# Reading a minibinder interface on a glucosyltransferase

This site poses a problem of mixed chemistry: nonpolar side chains line the target's helices, while lysines and arginines stand nearby. A binder must cover the oily surface while keeping its own charges in water or near suitable partners. The target is a beta-1,3-glucosyltransferase from Enterobacterales, possibly just one domain of it, and the binder has 71 residues.

Target sequence: MKHEIAVSVIIPVYNAEKTIKSLIEDILLEDRINIEVIIVNDGSSDNTSTIINSIKDGRVQVIEQNNKGVYAARNNGLDKHKGQWVMFLDADDDVSEGFIYNRYIQASSHNADVLLSNAWKLWHESDNKKPVHTNQPYDEILSGNAWVSHAVKVREWPHYFWLQIVRSDYIRNNNLSFHDGRSHKDILWTMELALANGRFYISKDMDYTYKYNNESITNRGDYFDVRAECYIDVISKTIGHAKSKKIMI

Starting binder: DDDDDDDDDEEVEGFEIDPEDFNEFLKTGNLEEFLEKQKRKMTENGILPRPKKIVILMQKVWYLLLEYIVQ

Here is the predicted structure of the unmutated complex.
Amino acid sequence: MKHEIAVSVIIPVYNAEKTIKSLIEDILLEDRINIEVIIVNDGSSDNTSTIINSIKDGRVQVIEQNNKGVYAARNNGLDKHKGQWVMFLDADDDVSEGFIYNRYIQASSHNADVLLSNAWKLWHESDNKKPVHTNQPYDEILSGNAWVSHAVKVREWPHYFWLQIVRSDYIRNNNLSFHDGRSHKDILWTMELALANGRFYISKDMDYTYKYNNESITNRGDYFDVRAECYIDVISKTIGHAKSKKIMI
Amino acid sequence: DDDDDDDDDEEVEGFEIDPEDFNEFLKTGNLEEFLEKQKRKMTENGILPRPKKIVILMQKVWYLLLEYIVQ
Repeated sequence: MKHEIAVSVIIPVYNAEKTIKSLIEDILLEDRINIEVIIVNDGSSDNTSTIINSIKDGRVQVIEQNNKGVYAARNNGLDKHKGQWVMFLDADDDVSEGFIYNRYIQASSHNADVLLSNAWKLWHESDNKKPVHTNQPYDEILSGNAWVSHAVKVREWPHYFWLQIVRSDYIRNNNLSFHDGRSHKDILWTMELALANGRFYISKDMDYTYKYNNESITNRGDYFDVRAECYIDVISKTIGHAKSKKIMI
Repeated sequence: DDDDDDDDDEEVEGFEIDPEDFNEFLKTGNLEEFLEKQKRKMTENGILPRPKKIVILMQKVWYLLLEYIVQ
């Protein structure tokens, strides 16, 4: 009998000695479906390598690489994955029990290419708690193009990769990968994911909590300059997609 | 590395991109020339083109491109 992996969980790590063990332990509680956990160590200098290599579970694979950045690490894990579905997490994520199974079942039962869940944004010091999205076309299948049209209309773009589960065939058939660069390439990842025009399903499930500190990163002196540089690249890549759609053979 | 798009959505401006300027940009693909033209128009309308305003402008351009692609 052939054993197939339902979900590949890809986790880039860099100096994550304080958070990675507990995250992996939470993920490994999943026992209802076959999973693999691919940890890509991006040249850590702390105890991260020792911690991840000490994990005694056959579902865990560790990939060591020179420090090339988080996007290269995600792509390295993507190149090695064997699951029918792919999820990407960061080493310090907070996740709900059972979220892998719940995403998998919803995505597969609706024959989606991409499912997005929902999450809480939590500001600890004020106890303020808000959902990441409230204005999505929930509980229906729509095309990636229709999802883009909706996002533009309502100005709500939940581009976060940690909300996603994506079918491996969809990634492979559309040659999807993370772009290398300075920052903010998950915007491009999610844009290209949508423009490949597969079957999208947006779930109301609150299976993730994103924790803010008391100070916004928008108060950094160079934050908006970095964002503008990022958008030069985003727009350039988007123009490329526009031109490709106009070329007919 | 967390991208926090909440801050970007808080300051949606009323500045409108001229459809003819956008169509010219589609033809040339010259983002730098397009942005300089929009910065001049912002100044003419009393809007200082500070880095935050430039990010908002670029997001509007990006949304126009997305709309063009999916229609």

All structures and outcomes here are computed: likely, but unverified by experiment. Mutations always refer to the binder, and each candidate is compared with the baseline, the best design so far.

## Helix 4 and the acidic N-terminus

Does Met58Leu make the binder stick better to the target?

Prediction: Yes, modelled binding improves, and Met58Leu enters the baseline. Like methionine, leucine rests on the target's Ala228, Tyr231, Ile232 and Ile235. Being less flexible, it may fill this nonpolar patch at a smaller entropic cost. Elsewhere, binder Glu11 gains a salt bridge to target Arg155, and binder Ile69 reaches target His241.

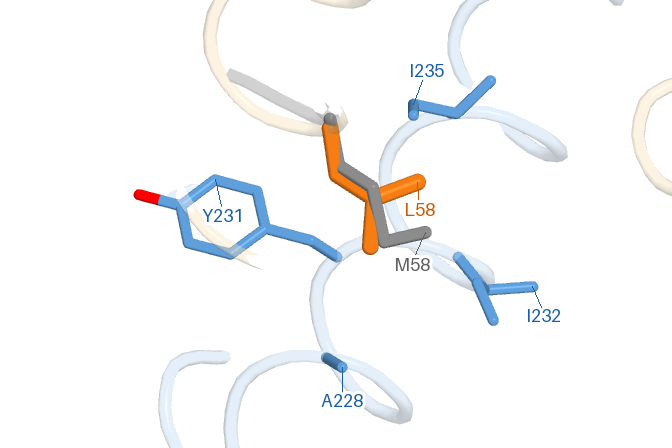
Met58Leu, with the old side chain gray, the new one orange, and target Ala228, Tyr231, Ile232 and Ile235 blue. Each close-up shows one of several predicted models, with close polar atoms joined by dashes; only those that persist from model to model count as bonds in the text.

Is Asp4Glu/Asp5His/Glu11Asp bad news for binding?

Prediction: No, it looks neutral, so the baseline stays. Glu4 approaches the like charge of target Asp186, and His5 loses aspartate's hydrogen bond to target His159. Asp11 preserves the salt bridge to target Arg155.

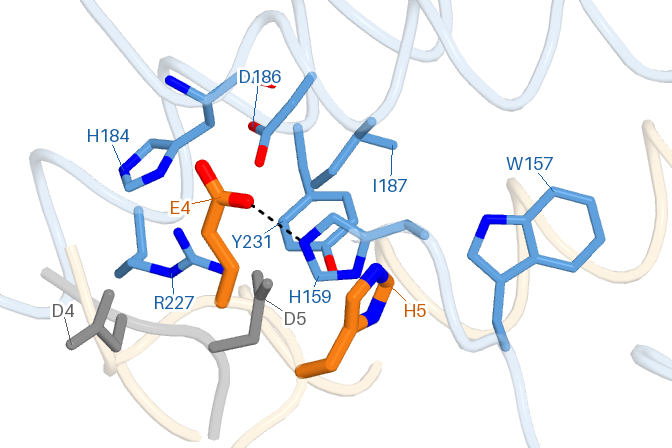
Asp4Glu/Asp5His near target His159, Asp186 and Arg227, with the old binder overlaid on the new pose.

True or false: with Asp4Glu/Glu11Arg/Phe25Val, the binder no longer binds as well as the baseline.

Prediction: False; it should bind about as well, and the baseline stands. Reversing the charge at 11 removes the bridge to target Arg155, Val25 only grazes target Ile239 where phenylalanine lay against it, and position 4 remains marginal. A new backbone hydrogen bond from binder Lys27 to target Lys243 may compensate.

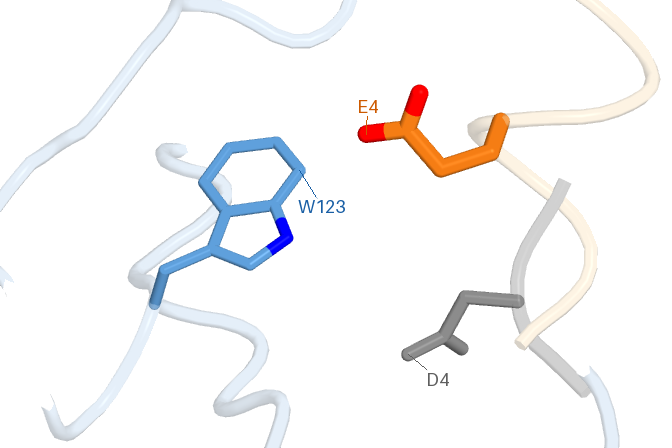
Asp4Glu near target Trp123, with the old binder overlaid on the new pose.

How does Asp3His/Asp5Glu/Val55Leu affect the thermodynamic favourability of binding?

Prediction: It is essentially unaffected, and nothing carries forward. His3 gains contact with target Trp162 and Tyr210, while Glu5 trades the hydrogen bond to target His159 for contact with Tyr160. On helix 4, Leu55 keeps the target's Phe224, Arg227 and Tyr231 but loses Ala228. Gains and losses may cancel.

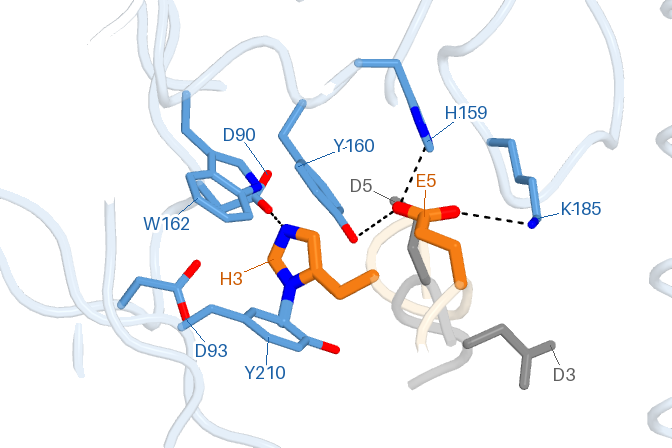
Asp3His/Asp5Glu near target His159, Tyr160, Trp162 and Tyr210, with the old binder overlaid on the new pose.

## Around the target's Arg155 and Ile239

A colleague thinks the Tyr63Asn variant binds more poorly than the baseline. Is that so?

Prediction: No, computed binding is comparable, and the baseline holds. Tyrosine leans on target Arg155, whereas the smaller asparagine touches target Val152. An aromatic ring seems dispensable at this spot on helix 4.

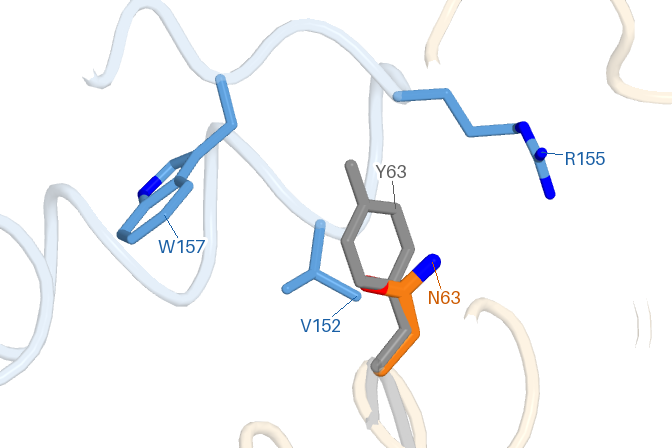
Tyr63Asn beside target Val152, Arg155 and Trp157.

After Asp9Gln/Gly29Gln/Lys52Glu, does the binder hold on more or less avidly?

Prediction: Apparently neither, so the baseline remains. Gln29 reaches target Ile239, which glycine hardly met, and position 9 still only skims target Arg155. Glu52 lies against target Phe224 as lysine did, suggesting that this contact relies on the side chain's carbons more than its charge.

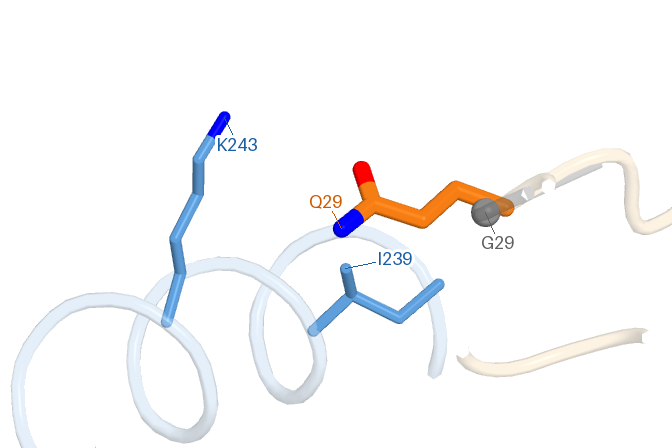
Gly29Gln beside target Ile239 and Lys243.

## The N-terminal loop and helix 1

Would Asp3Glu give a tighter grip?

Prediction: No, expected binding stays roughly where it was, as does the baseline. Aspartate brushes target His184; glutamate keeps the charge and adds only a faint touch on target Tyr210.

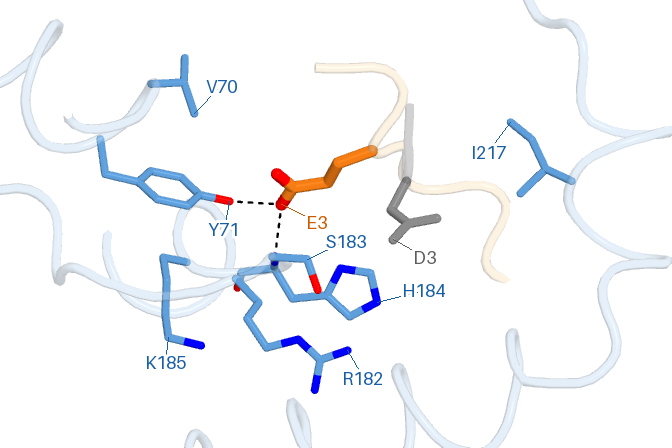
Asp3Glu near the target's Ser183, His184 and Lys185.

Does Asp7Glu spell trouble for binding?

Prediction: No, the modelled effect is neutral, and the baseline is unchanged. The salt bridge to target Lys121 disappears, leaving glutamate glancing off target Lys130. Binder Asp5 meanwhile pairs with target Arg227, so neighbouring acids may stand in for one another.

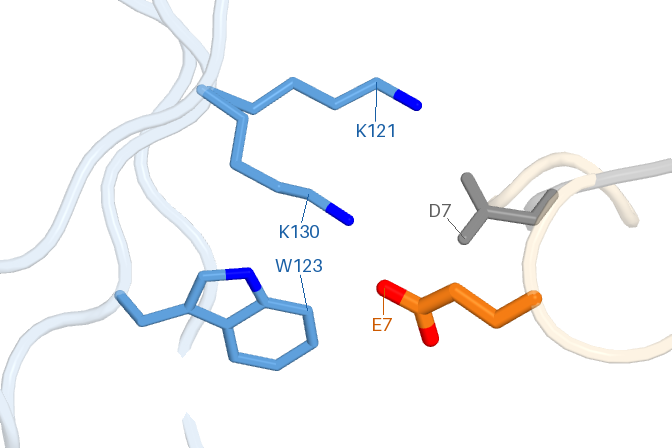
Asp7Glu near target Lys121, Trp123 and Lys130.

True or false: Asp4Val leaves the binder weaker than the baseline.

Prediction: False; it should bind equally well, and the baseline stays. Aspartate has only tenuous contacts with the target's His184, Tyr212 and Tyr223. Valine settles against target Tyr210, a reasonable nonpolar pairing that brings no evident benefit.

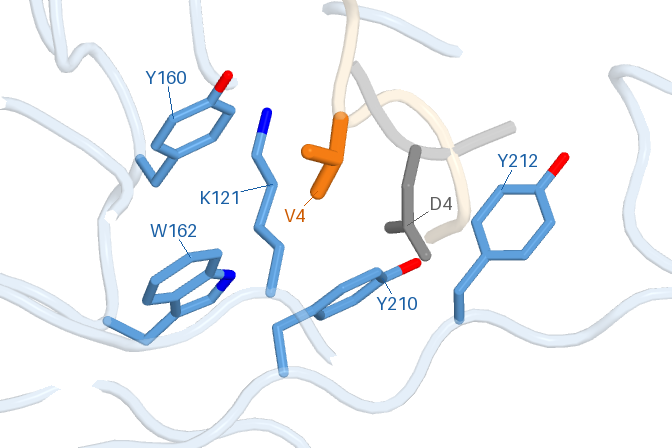
Asp4Val near target Tyr160, Trp162, Tyr210 and Tyr212.

What does Asp1Glu/Glu11Asn/Val55Leu do to the energetics of binding?

Prediction: Next to nothing, and the baseline is retained. Position 1 loses a faint contact with target Tyr210, uncharged Asn11 gives up the bridge to target Arg155, and Leu55 again misses target Ala228. The binder shifts its pose, and the bridge once more appears expendable.

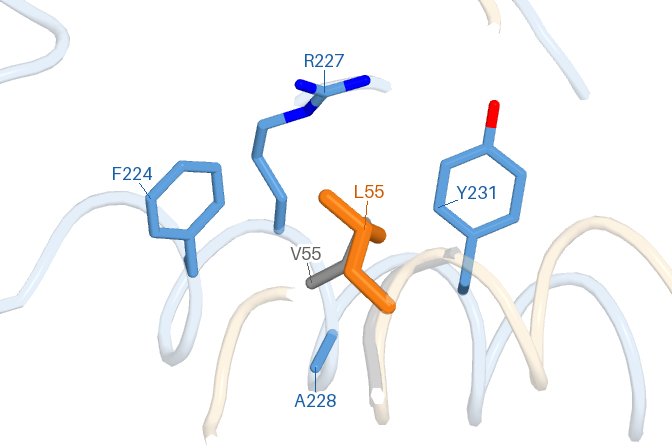
Val55Leu beside target Phe224, Arg227, Ala228 and Tyr231.

## Facing the target's Ile232 and Ile235

Is a colleague correct to expect poorer binding from Leu35Ile?

Prediction: No, binding should be similar, so the baseline stands. Both isomers sit against target Ile232 from helix 3, and this nonpolar contact seems to accept either shape.

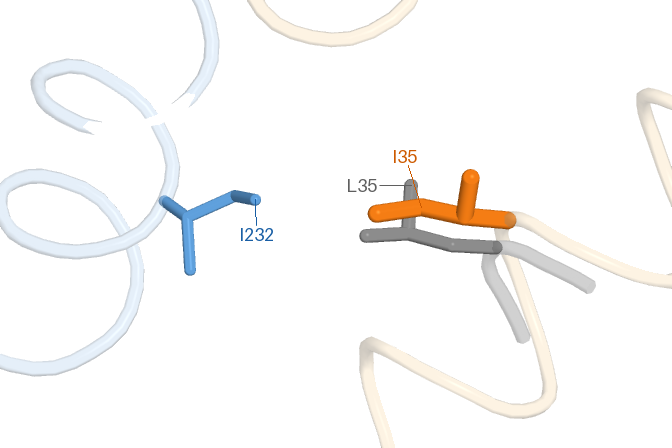
Leu35Ile beside target Ile232.

Does Leu31Ile/Gln59Ile/Tyr63Arg make binding more or less avid?

Prediction: More avid, it seems, and all three join Met58Leu in the baseline. Ile31 retains contact with target Ile232 and Ile235. Ile59 gives up glutamine's hydrogen bond to target Tyr231 but stays against that residue. Arg63 lies along target Val152 and Arg155, despite sharing the latter's charge.

The pose also shifts, and binder Asp5 gains a salt bridge to target Lys121 and a hydrogen bond to Tyr160. Better nonpolar packing or the new seating could be responsible, but no single mutation can be credited.

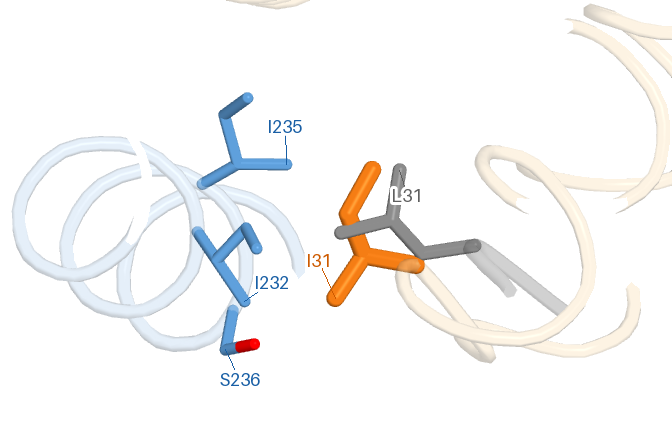
Leu31Ile beside target Ile232, Ile235 and Ser236.

Does Ile31Asp help the binder stick?

Prediction: No, modelled binding worsens, and the baseline keeps Ile31. Isoleucine covers target Ile232 and Ile235, as leucine did, whereas aspartate scarcely reaches target Ile232 and Ser236. The likely cost is lost hydrophobic contact, together with a charge placed beside an oily surface.

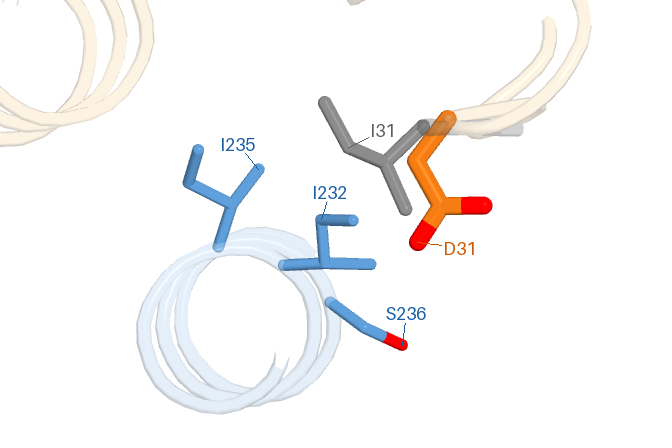
Ile31Asp beside target Ile232, Ile235 and Ser236.

Is Asp6Gly/Lys52Arg/Leu58Ala bad news for the interaction?

Prediction: Yes, computed binding suffers, and the baseline is kept. Gly6 loses the salt bridge to target Lys130, while Arg52 still meets target Phe224. Ala58 just grazes target Tyr231 and Ile235, largely vacating the patch that leucine filled. That gap is a plausible cause, though the three mutations are not separated.

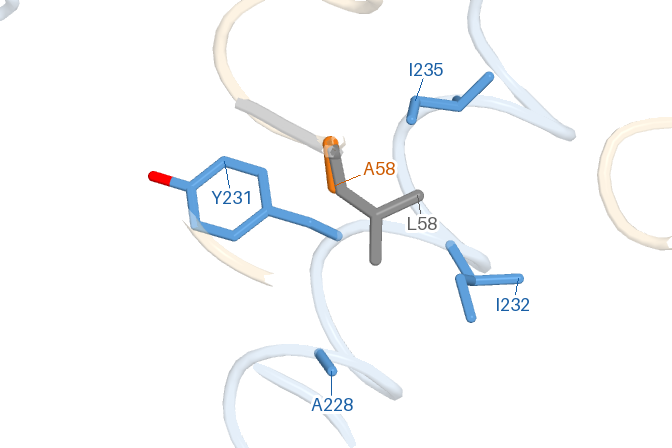
Leu58Ala beside target Ala228, Tyr231, Ile232 and Ile235.

## Along helices 1 to 3

True or false: Asn45Gln falls short of the baseline.

Prediction: False; it should bind just as well, and the baseline holds. Neither amide makes lasting contact with the target from this part of helix 3.

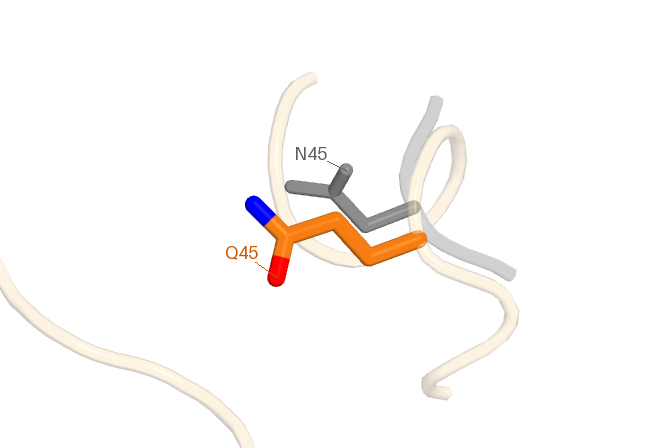
Asn45Gln, with no target residue near enough to draw.

How does Phe25Leu/Leu26Ile/Lys52Met change the favourability of binding?

Prediction: It stays level, and so does the baseline. Leu25 keeps target Ile239 but loses Ile235, which binder Leu65 now touches. Position 26 still skirts target Ile239 and Lys243, and uncharged Met52 maintains contact with target Phe224.

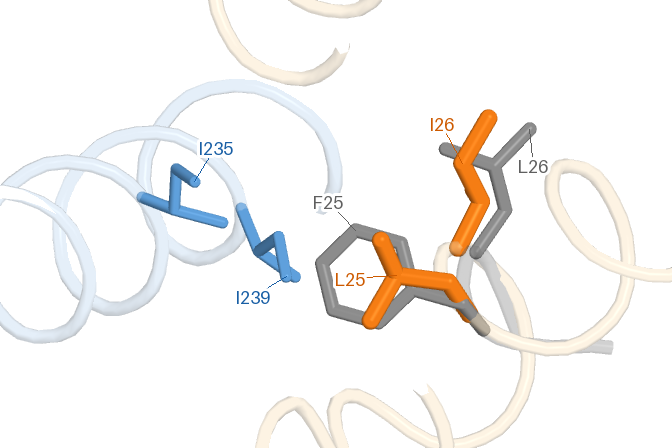
Phe25Leu/Leu26Ile near target Ile235 and Ile239.

A colleague suspects that Asp7Val weakens binding. Does it?

Prediction: No, expected binding is comparable, and the baseline remains. In this baseline Asp7 pairs with target Arg227; valine rests on target Phe224 instead. Binder Asp3, Asp4 and Asp6 find new polar partners, perhaps offsetting the lost bridge.

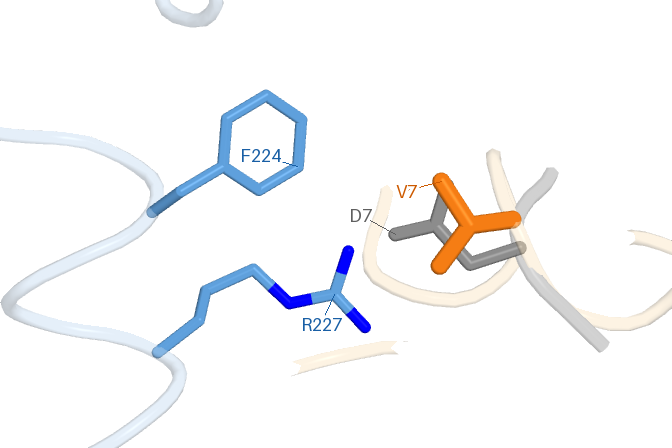
Asp7Val beside target Phe224 and Arg227.

With Leu26Ile alone, is binding more or less avid?

Prediction: Apparently neither, and the baseline stays. Leucine lightly touches target Ile239 and Lys243, and isoleucine only Ile239. This helix 2 position probably contributes too little for its branching to matter.

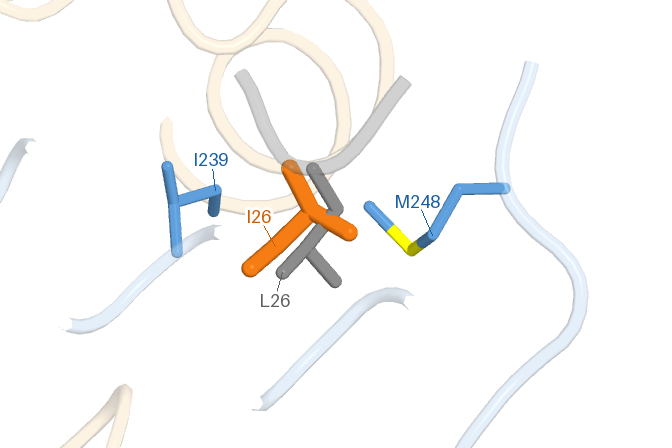
Leu26Ile near target Ile239 and Met248.

## What this target asks of a binder

The best design overall carries Leu31Ile/Met58Leu/Gln59Ile/Tyr63Arg. It is predicted to bind better than the starting design, with a confidently modelled interface.

Final binder: DDDDDDDDDEEVEGFEIDPEDFNEFLKTGNIEEFLEKQKRKMTENGILPRPKKIVILLIKVWRLLLEYIVQ

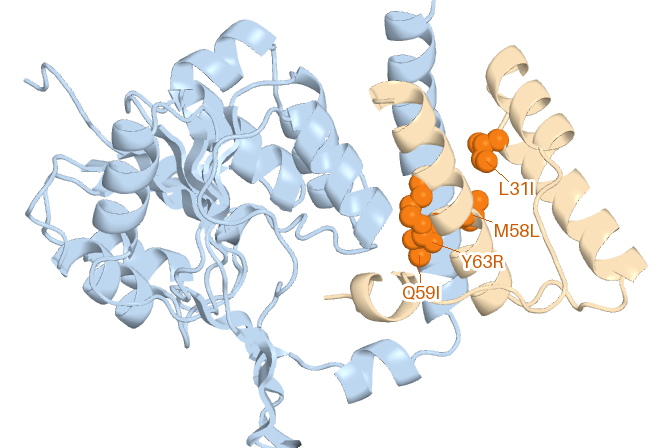
The final complex, with the target pale blue, the binder pale orange, and side chains that differ from the start as orange spheres.

The predictions favor nonpolar coverage of the target's helical face from Phe224 to Ile239. Binder position 58 does better with leucine than methionine, and position 31 suits isoleucine or leucine. Ile59 and Arg63 are supported only in combination with Ile31. Binder Phe25, Leu35 and Val55 extend the contact and appear to tolerate other hydrophobic residues.

Further along helix 4, binder Trp62 nestles among the target's Trp157, Ile187, Met191, Tyr231, Val234 and Ile235 and hydrogen-bonds to Thr238. Binder Leu65, Leu66, Ile69 and Val70 continue the nonpolar stripe. None of these five is mutated, so their importance is inferred from contacts alone.

The acidic N-terminus complements the target's Lys121, Lys130, Arg155 and Arg227, but its pairings shift readily, and most changes there look neutral. What the predictions advise against is an acid at binder position 31 and, less certainly, shrinking position 58 to alanine.